The target was a CMP/dCMP-type deaminase domain-containing protein from the nematode genus Meloidogyne, and the sequence used may represent a single domain of it. The site centered on its N-terminal helix and a neighboring strand. The binder was an antibody Fv, with residues numbered sequentially along each chain rather than by an antibody scheme. All structures and binding effects described here were model predictions, not experimental findings.

Target sequence: MTSDLLFINESFRLAQKAYDLQEVPVGCVFVFDGLIIGRGHNEVNKTKNPTRHAEFVAIDQANDWCCENGKDFQEVMEQTTVYVSLEPCIMCSSALYQLKIKRLLFGAKNLRFGGI

Starting design: VH: EVQLQQSGPELVQPGASVKISCKTSGYSLTSNGLHWVKQSHGKSLEWIGGIFPELDLISYKQSFKDKATLTVDKSSSTAYMELNSLTSEDSAVYYCATWNRDYWGQGTLVTVSA VL: DILLTQSPAILSVSPGERVSFSCRASQSVTDFLHWFQQRINGSPRLLIEYATNLKSGIPSRFSGSGSGTDFTLTINSVESEDIADYYCQQSRRLPLTFGSGTKLEIK

Structure prediction before any mutation:
Amino acid sequence: MTSDLLFINESFRLAQKAYDLQEVPVGCVFVFDGLIIGRGHNEVNKTKNPTRHAEFVAIDQANDWCCENGKDFQEVMEQTTVYVSLEPCIMCSSALYQLKIKRLLFGAKNLRFGGI
Amino acid sequence: EVQLQQSGPELVQPGASVKISCKTSGYSLTSNGLHWVKQSHGKSLEWIGGIFPELDLISYKQSFKDKATLTVDKSSSTAYMELNSLTSEDSAVYYCATWNRDYWGQGTLVTVSA
Amino acid sequence: DILLTQSPAILSVSPGERVSFSCRASQSVTDFLHWFQQRINGSPRLLIEYATNLKSGIPSRFSGSGSGTDFTLTINSVESEDIADYYCQQSRRLPLTFGSGTKLEIK
């Protein structure tokens, strides 16, 4: 899994960016066919929307990427690996499960809100 | 704040091995990755590989897979790169750097003399 | 491997002039392109990340532009402390790769 190194570290870079913006330090990337098709960090405080976790921000970008590239979103998700700096919460874990993503890699356990 | 302190210069003979250290402070090797980069005199930078210790992830550029070995000692917050079977082409300055590219070690000069 | 081609190899300018450094990728790196400065006997120093984002502590005379395959680093008024080699680096795919560099000289 030579590319896992690149992508897990990008999720941590995004987490640092969230921290610098006074958000919970969570970052997430969606990778399809070796390409980052979605990335996000936590935006709950910025948007005042409790559903704007890094994972949902990245999902929105991946959906936009699929539209822009003429790809079927569900088919792409089934071939997508998700990297996240912290174990997804229950809400995010359920979303990833329903999307039938290929694989999930996370950097740390989420002791308070983990869904894994 | 973040500092990467590398071990000192090495003068070695062909065929030997060398192990370069990179001690980090203000940067946790438990939850962060590190890269190693080679720079031959008068030449560009060449990525050797990187390590993310928390997940036991290591990646090498193909040309370095049999040349370099990356390890980390989390208890001392020190990363290591071992170069084996040295030749004159391995003479270079070697850098460690943080994944976010913000911090670099001072470099370690390795000179392989015939 | 993604090849980064920097041109020219040497830029020779007078103090106060505007200078631009070019970096071209062999395939799209989107915005995953970063610029470094390396002074003589120094370590690389990150100037610009993700094509356009000036790092904290870097003088505002530096800026970056471009996306995809064509990228530019600009110094809008060169100072003597800017004498250095400048490298681009991509982080879109492993292995990470660097350009061959552009040396900035002051006449």

In the starting model, heavy Phe52, Leu55, Leu57, Ser59 and Trp99 gathered around the early part of the target helix, including Leu5, Ile8 and Phe12. The light chain met the target's Leu6, a charged patch formed by Glu10, Arg13 and Arg39, and the strand residues Leu35 and Ile36. This design served as the current lead until a variant ranked higher.

The first trial, light Phe32His in CDR-L1, was computed to be strongly unfavorable. The phenylalanine had lain against the target's Glu10, Ile36 and Arg39, whereas the variant could not be placed on the target with confidence. A smaller, more polar ring may have covered Ile36 and the aliphatic parts of the charged side chains less well.

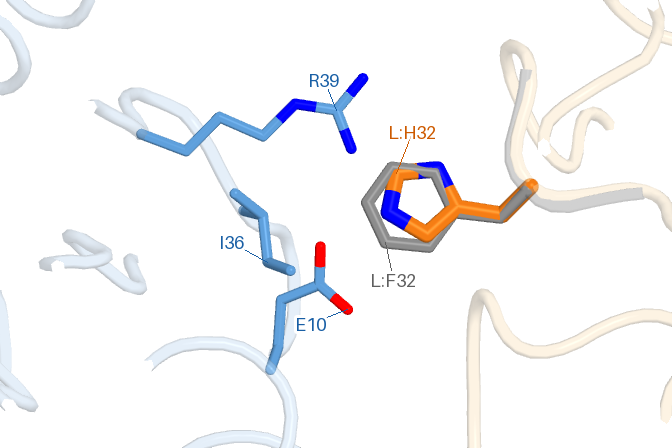
Light Phe32His near target Glu10, Ile36 and Arg39, overlaid on the earlier pose, with the old side chain gray, the new one orange and target residues blue. These views use one predicted model apiece and draw its polar contacts as dashes; some don't hold up in repeat predictions, and the text doesn't count them.

Light Tyr50Lys, in CDR-L2, ranked far lower than the current lead. The tyrosine had both packed against and hydrogen-bonded to the target's Glu10 and Arg13, and no reliable pose emerged without it. Although lysine could in principle pair with Glu10, it probably suffered from lacking a flat ring and from bringing positive charge close to Arg13.

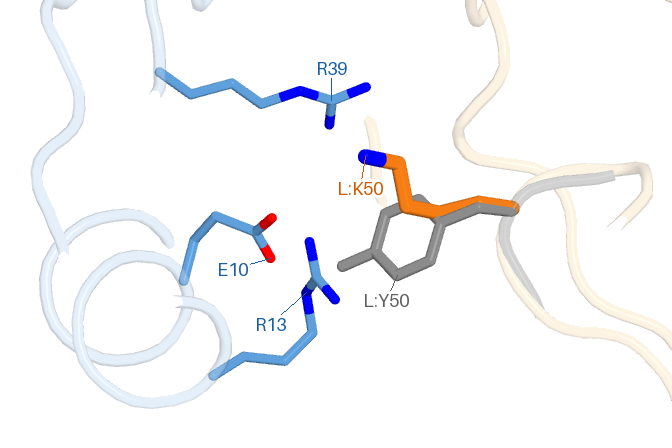
Light Tyr50Lys, overlaid on the earlier pose, with target Glu10, Arg13 and Arg39.

The third trial combined heavy Gly33Ala/Ile51Leu and was computed to be favorable. In CDR-H1, Gly33 had only grazed the target's Asn9, and alanine grazed Leu5 as well. Position 51, in CDR-H2, remained at the fringe of Leu5, while heavy Leu55 gained packing on target Gly107. These small changes did not clearly explain the gain, and neither edit could be credited alone. Both were carried forward in the new lead.

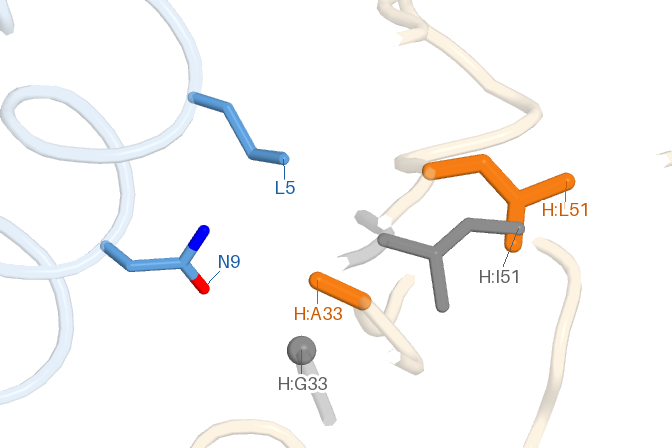
Heavy Gly33Ala/Ile51Leu with target Leu5 and Asn9.

Heavy Phe52Tyr with light Arg93Thr left the ranking about the same. Tyrosine kept the CDR-H2 phenylalanine's packing on target Ile8 and Phe12, reached Gly107 and hydrogen-bonded to the backbone of Ala108. In CDR-L3, threonine retained a faint contact with Leu6 but not the arginine's with Gly34 and Leu35. The heavy chain gained contacts at target Asn110 and Arg112, but heavy Leu55 left Gly107, heavy Leu57 left Leu5, and light Tyr50 lost its bond to Arg13. Neither edit was kept.

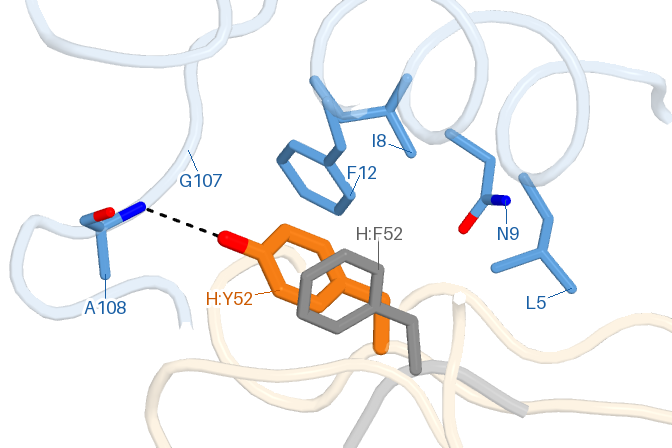
Heavy Phe52Tyr with target Leu5, Ile8, Asn9, Phe12, Gly107 and Ala108.

For heavy Phe52Pro, the computed effect was strongly unfavorable. The packing on target Ile8 and Phe12 gave way to a complex that could not be modeled dependably. Proline has little reach and constrains the backbone, so it may have both vacated the hydrophobic patch and distorted CDR-H2.

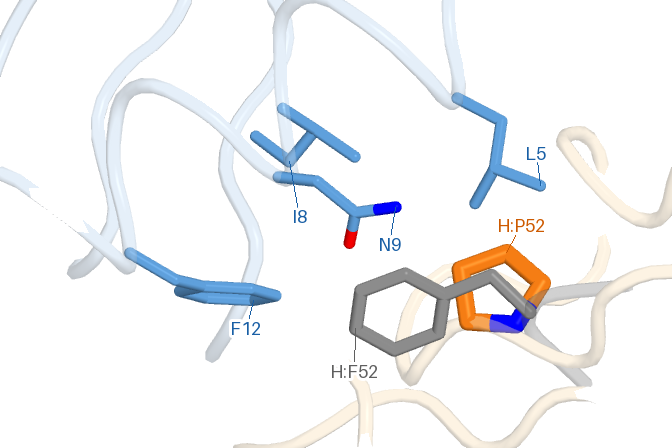
Heavy Phe52Pro with target Leu5, Ile8, Asn9 and Phe12.

The sixth trial, heavy Glu54Leu, ranked level with the current lead. This CDR-H2 glutamate had no consistent partner, and leucine merely brushed target Gly107. Light Arg92 gained a hydrogen bond to the backbone of target Gly34, to no evident benefit. Position 54 seemed too peripheral for added hydrophobicity to matter, and glutamate stayed.

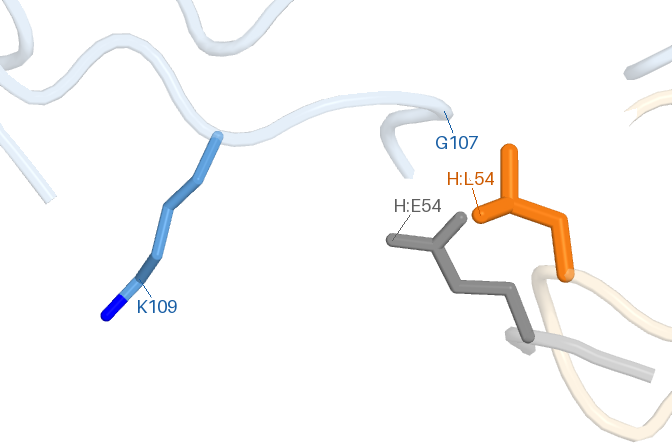
Heavy Glu54Leu with target Gly107 and Lys109.

Light Ser91Tyr, in CDR-L3, ranked much lower. Serine had made only a glancing contact with target Leu6, yet the variant had no convincing pose. The likeliest reading was that a large ring did not fit here, a reminder that a lightly contacting residue does not always mark free space.

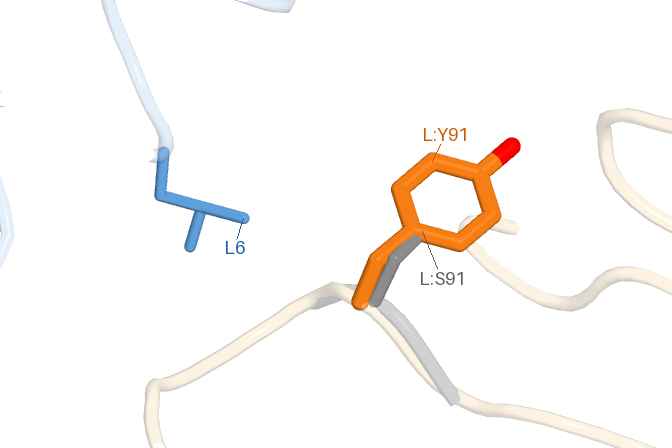
Light Ser91Tyr with target Leu6.

Tested alone, heavy Phe52Tyr was computed to be roughly neutral. It again added target Gly107 and a hydrogen bond to the Ala108 backbone to the existing packing on Ile8 and Phe12. The pose shifted, bringing heavy Val2 and Tyr27 onto target Arg112 and heavy Asn32 onto Leu111. Heavy Leu55 lost Gly107, however, and light Tyr50 lost its bond to Arg13. The gains and losses apparently canceled, and the edit was not adopted.

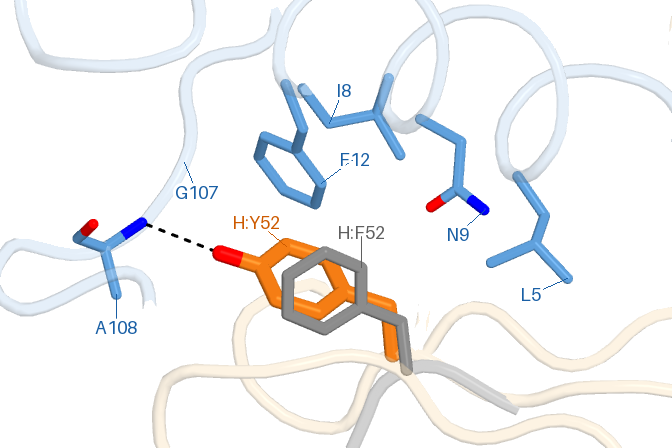
Heavy Phe52Tyr with target Leu5, Ile8, Asn9, Phe12, Gly107 and Ala108.

The ninth trial introduced heavy Leu57Lys, which was computed to be highly unfavorable. The CDR-H2 leucine had rested on target Asp4 and Leu5, and the lysine variant's placement was uncertain. The nearby aspartate might have seemed a natural partner for a positive charge, but the result suggested that nonpolar cover for Leu5 mattered more.

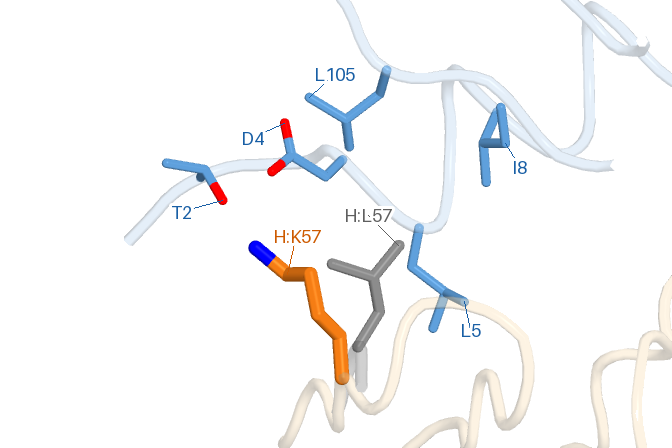
Heavy Leu57Lys, overlaid on the earlier pose, with target Thr2, Asp4, Leu5, Ile8 and Leu105.

With light Tyr50Thr, the design ranked lower. Threonine still packed on target Arg13 but lacked the tyrosine's hydrogen bond to it, and heavy Leu55 lost contact with Gly107. Taken with the larger penalty for lysine, this implied that the position preferred an uncharged side chain long enough to present a hydroxyl to the helix.

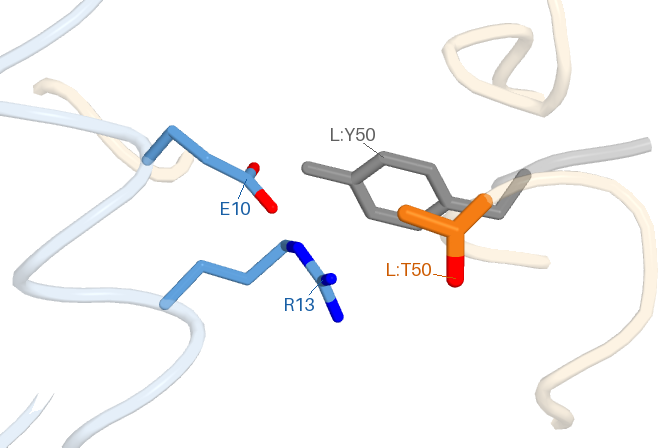
Light Tyr50Thr with target Glu10 and Arg13.

Heavy Phe52Leu ranked higher than the current lead. Leucine kept the packing on target Phe12 and gave up that on Ile8. Meanwhile, heavy Glu54 formed a salt bridge with target Arg112 and a hydrogen bond to the Ala108 backbone, and the backbone of heavy Ser31 bonded to Arg112. A smaller hydrophobic residue may have let the loops settle against the target without the costs of proline. The edit was carried forward.

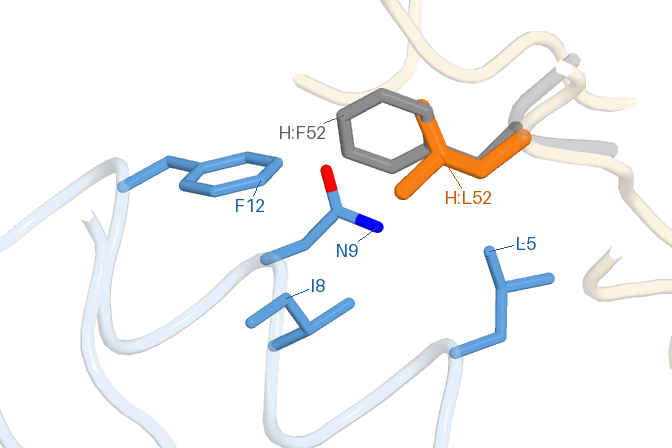
Heavy Phe52Leu with target Leu5, Ile8, Asn9 and Phe12.

Repeated on this new lead, heavy Glu54Leu made no appreciable difference to the ranking. The glutamate's bonds to target Ala108 and Arg112 were replaced by packing on Gly107 and Ala108, and heavy Ser31 lost its bond to Arg112. Either the nonpolar contact compensated or those polar bonds had contributed little, which cast doubt on them as the source of the preceding gain. Glutamate was retained.

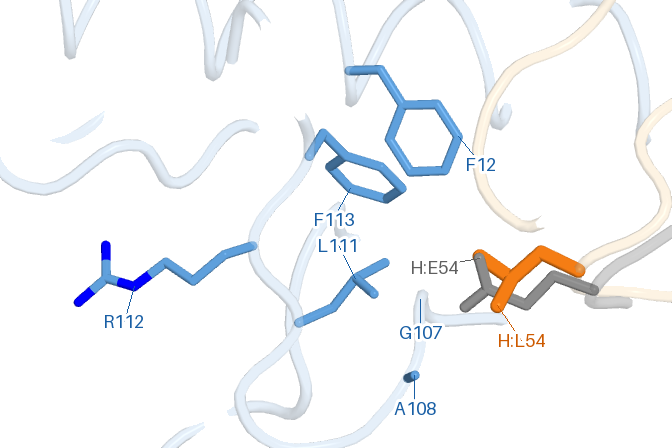
Heavy Glu54Leu with target Phe12, Gly107, Ala108, Leu111, Arg112 and Phe113.

The thirteenth trial, heavy Glu54Tyr, was computed to be unfavorable. Like leucine, tyrosine packed on target Gly107 and Ala108 at the expense of the bonds made by Glu54 and Ser31. This time, however, heavy Leu57 and Trp99 also came away from target Leu5, and new heavy-chain contacts at Asn110 and Arg112 did not compensate. The bulky ring may have drawn the binder toward the outer loop and away from the helix.

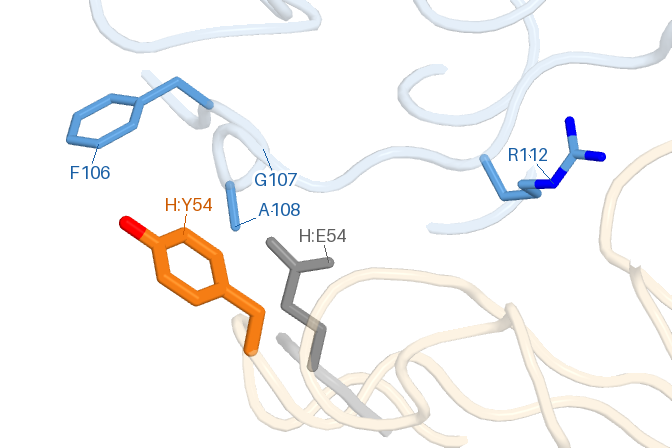
Heavy Glu54Tyr with target Phe106, Gly107, Ala108 and Arg112.

Light Leu94Phe, in CDR-L3, was computed to be favorable. Leucine had packed on target Met1 and Leu6, whereas phenylalanine lay against Ser3, Leu6 and Phe7, with a backbone-to-backbone hydrogen bond to Gly34. Heavy Trp47 also reached Leu6, and both heavy His35 and the backbone of heavy Trp99 bonded to target Asn9. The larger ring appeared to seat the helix more snugly, outweighing the loss of the bonds from heavy Ser31 and Glu54 to the outer loop. This variant became the current lead.

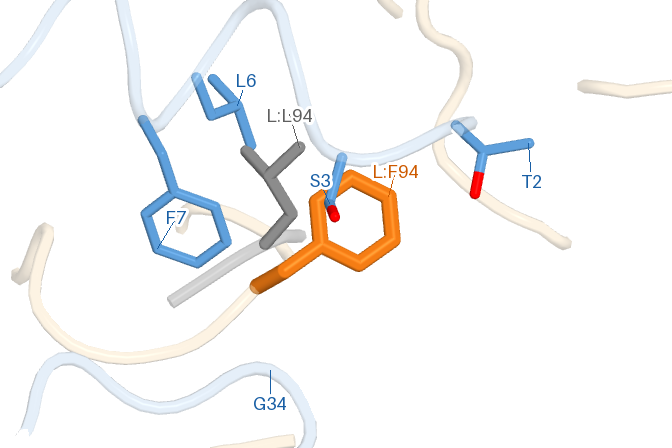
Light Leu94Phe with target Thr2, Ser3, Leu6, Phe7 and Gly34, the old binder overlaid on the new pose.

Light Phe32Leu ranked far below that lead. Where phenylalanine had packed on target Glu10, Ile36 and Arg39, leucine only skimmed Glu10 and Arg39. Light Phe94 gained Leu5, but heavy Trp47 lost Leu6, heavy Trp99 lost its bond to Asn9, and light Glu49 no longer packed on Arg13. Since histidine had also fared poorly, neither hydrophobicity nor a small ring seemed sufficient here.

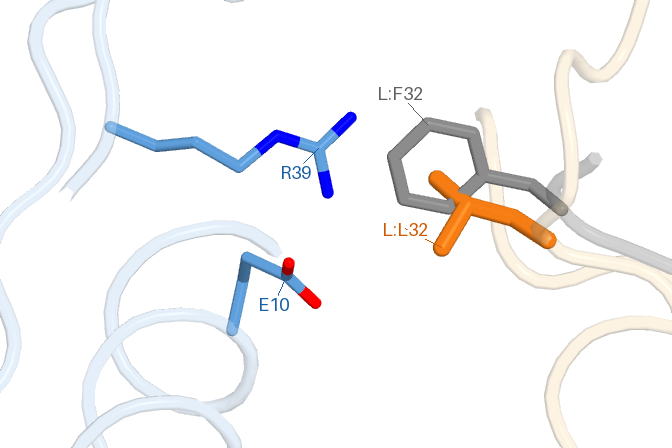
Light Phe32Leu with target Glu10 and Arg39, the old binder overlaid on the new pose.

The sixteenth trial, heavy Leu51Ile, restored the starting residue and ranked about equally. Both isomers sat at the edge of target Leu5, and heavy Ser59 exchanged packing on Leu5 for a hydrogen bond to its backbone. This indifference hinted that Ala33 had mattered more in the third trial, although that edit was never tested alone. Leu51 remained.

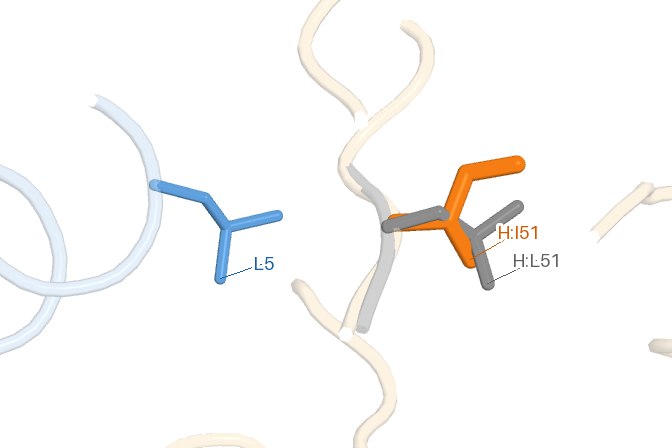
Heavy Leu51Ile with target Leu5.

Light Phe32Tyr/Arg92Val was computed to be about neutral. Tyrosine packed on and hydrogen-bonded to target Glu10 and Arg39, though it no longer packed on Ile36. In CDR-L3, valine lost the arginine's packing on Leu35 and its bonds to the Ile36 backbone, and only lightly met Leu6 and Phe7. The pose shifted, restoring the outer-loop bonds of heavy Ser31 and Glu54 while separating heavy His35, Trp47 and Ser59 from their helix partners. A full-sized aromatic ring at position 32 seemed tolerable, but the separate effects could not be resolved, and neither edit was kept.

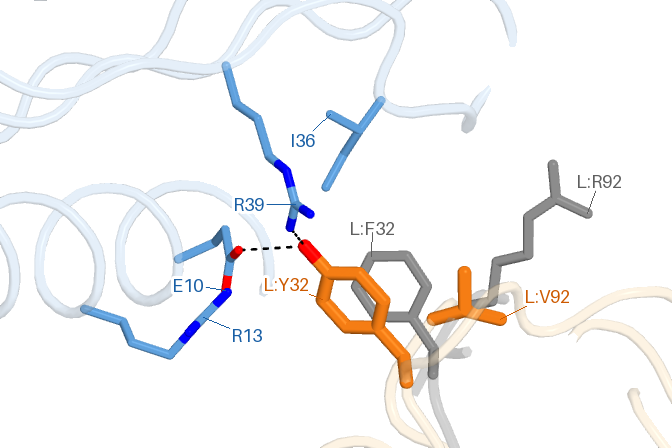
Light Phe32Tyr/Arg92Val with target Glu10, Arg13, Ile36 and Arg39.

The best design overall therefore carried heavy Gly33Ala/Ile51Leu/Phe52Leu and light Leu94Phe. It ranked far higher than the starting design, although its interface was predicted with only moderate confidence.

Final design: VH: EVQLQQSGPELVQPGASVKISCKTSGYSLTSNALHWVKQSHGKSLEWIGGLLPELDLISYKQSFKDKATLTVDKSSSTAYMELNSLTSEDSAVYYCATWNRDYWGQGTLVTVSA VL: DILLTQSPAILSVSPGERVSFSCRASQSVTDFLHWFQQRINGSPRLLIEYATNLKSGIPSRFSGSGSGTDFTLTINSVESEDIADYYCQQSRRFPLTFGSGTKLEIK

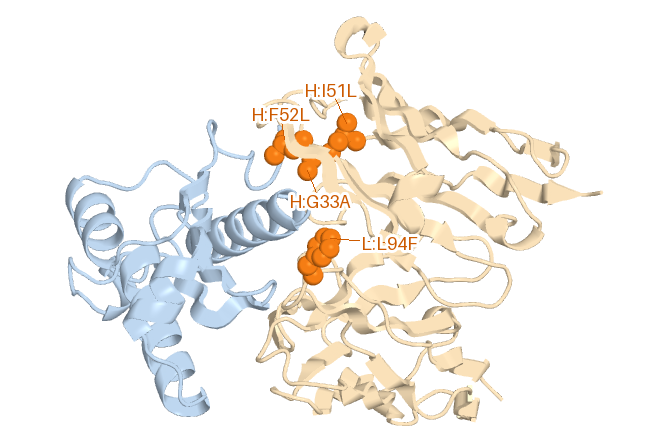
The whole final complex, with the target pale blue, the binder pale orange and side chains that differ from the start as orange spheres.

Overall, the predictions favored a close hydrophobic fit around the target's N-terminal helix. In the final model, heavy Leu52 and Leu57 covered Leu5, while light Phe94 lay against Leu6 and Phe7. Leucine was preferred to an aromatic ring at heavy 52, and the reverse held at light 94. Heavy His35 and Trp99 supplied hydrogen bonds to Asn9, and light Arg92 bonded to the backbone of Ile36, although none of these positions was edited alone.

At the charged patch of Glu10, Arg13 and Arg39, the predictions favored large aromatic side chains, namely phenylalanine or possibly tyrosine at light 32 and tyrosine at light 50, flanked by salt bridges from light Asp31 and Glu49. They disfavored histidine or leucine at light 32, threonine at light 50, lysine at light 50 or heavy 57, proline at heavy 52, and the bulk of tyrosine at light 91 or heavy 54. Extra contacts with the target loop from Gly107 to Arg112 brought no consistent benefit, and variants that gained them while loosening their hold on the helix did not rank higher.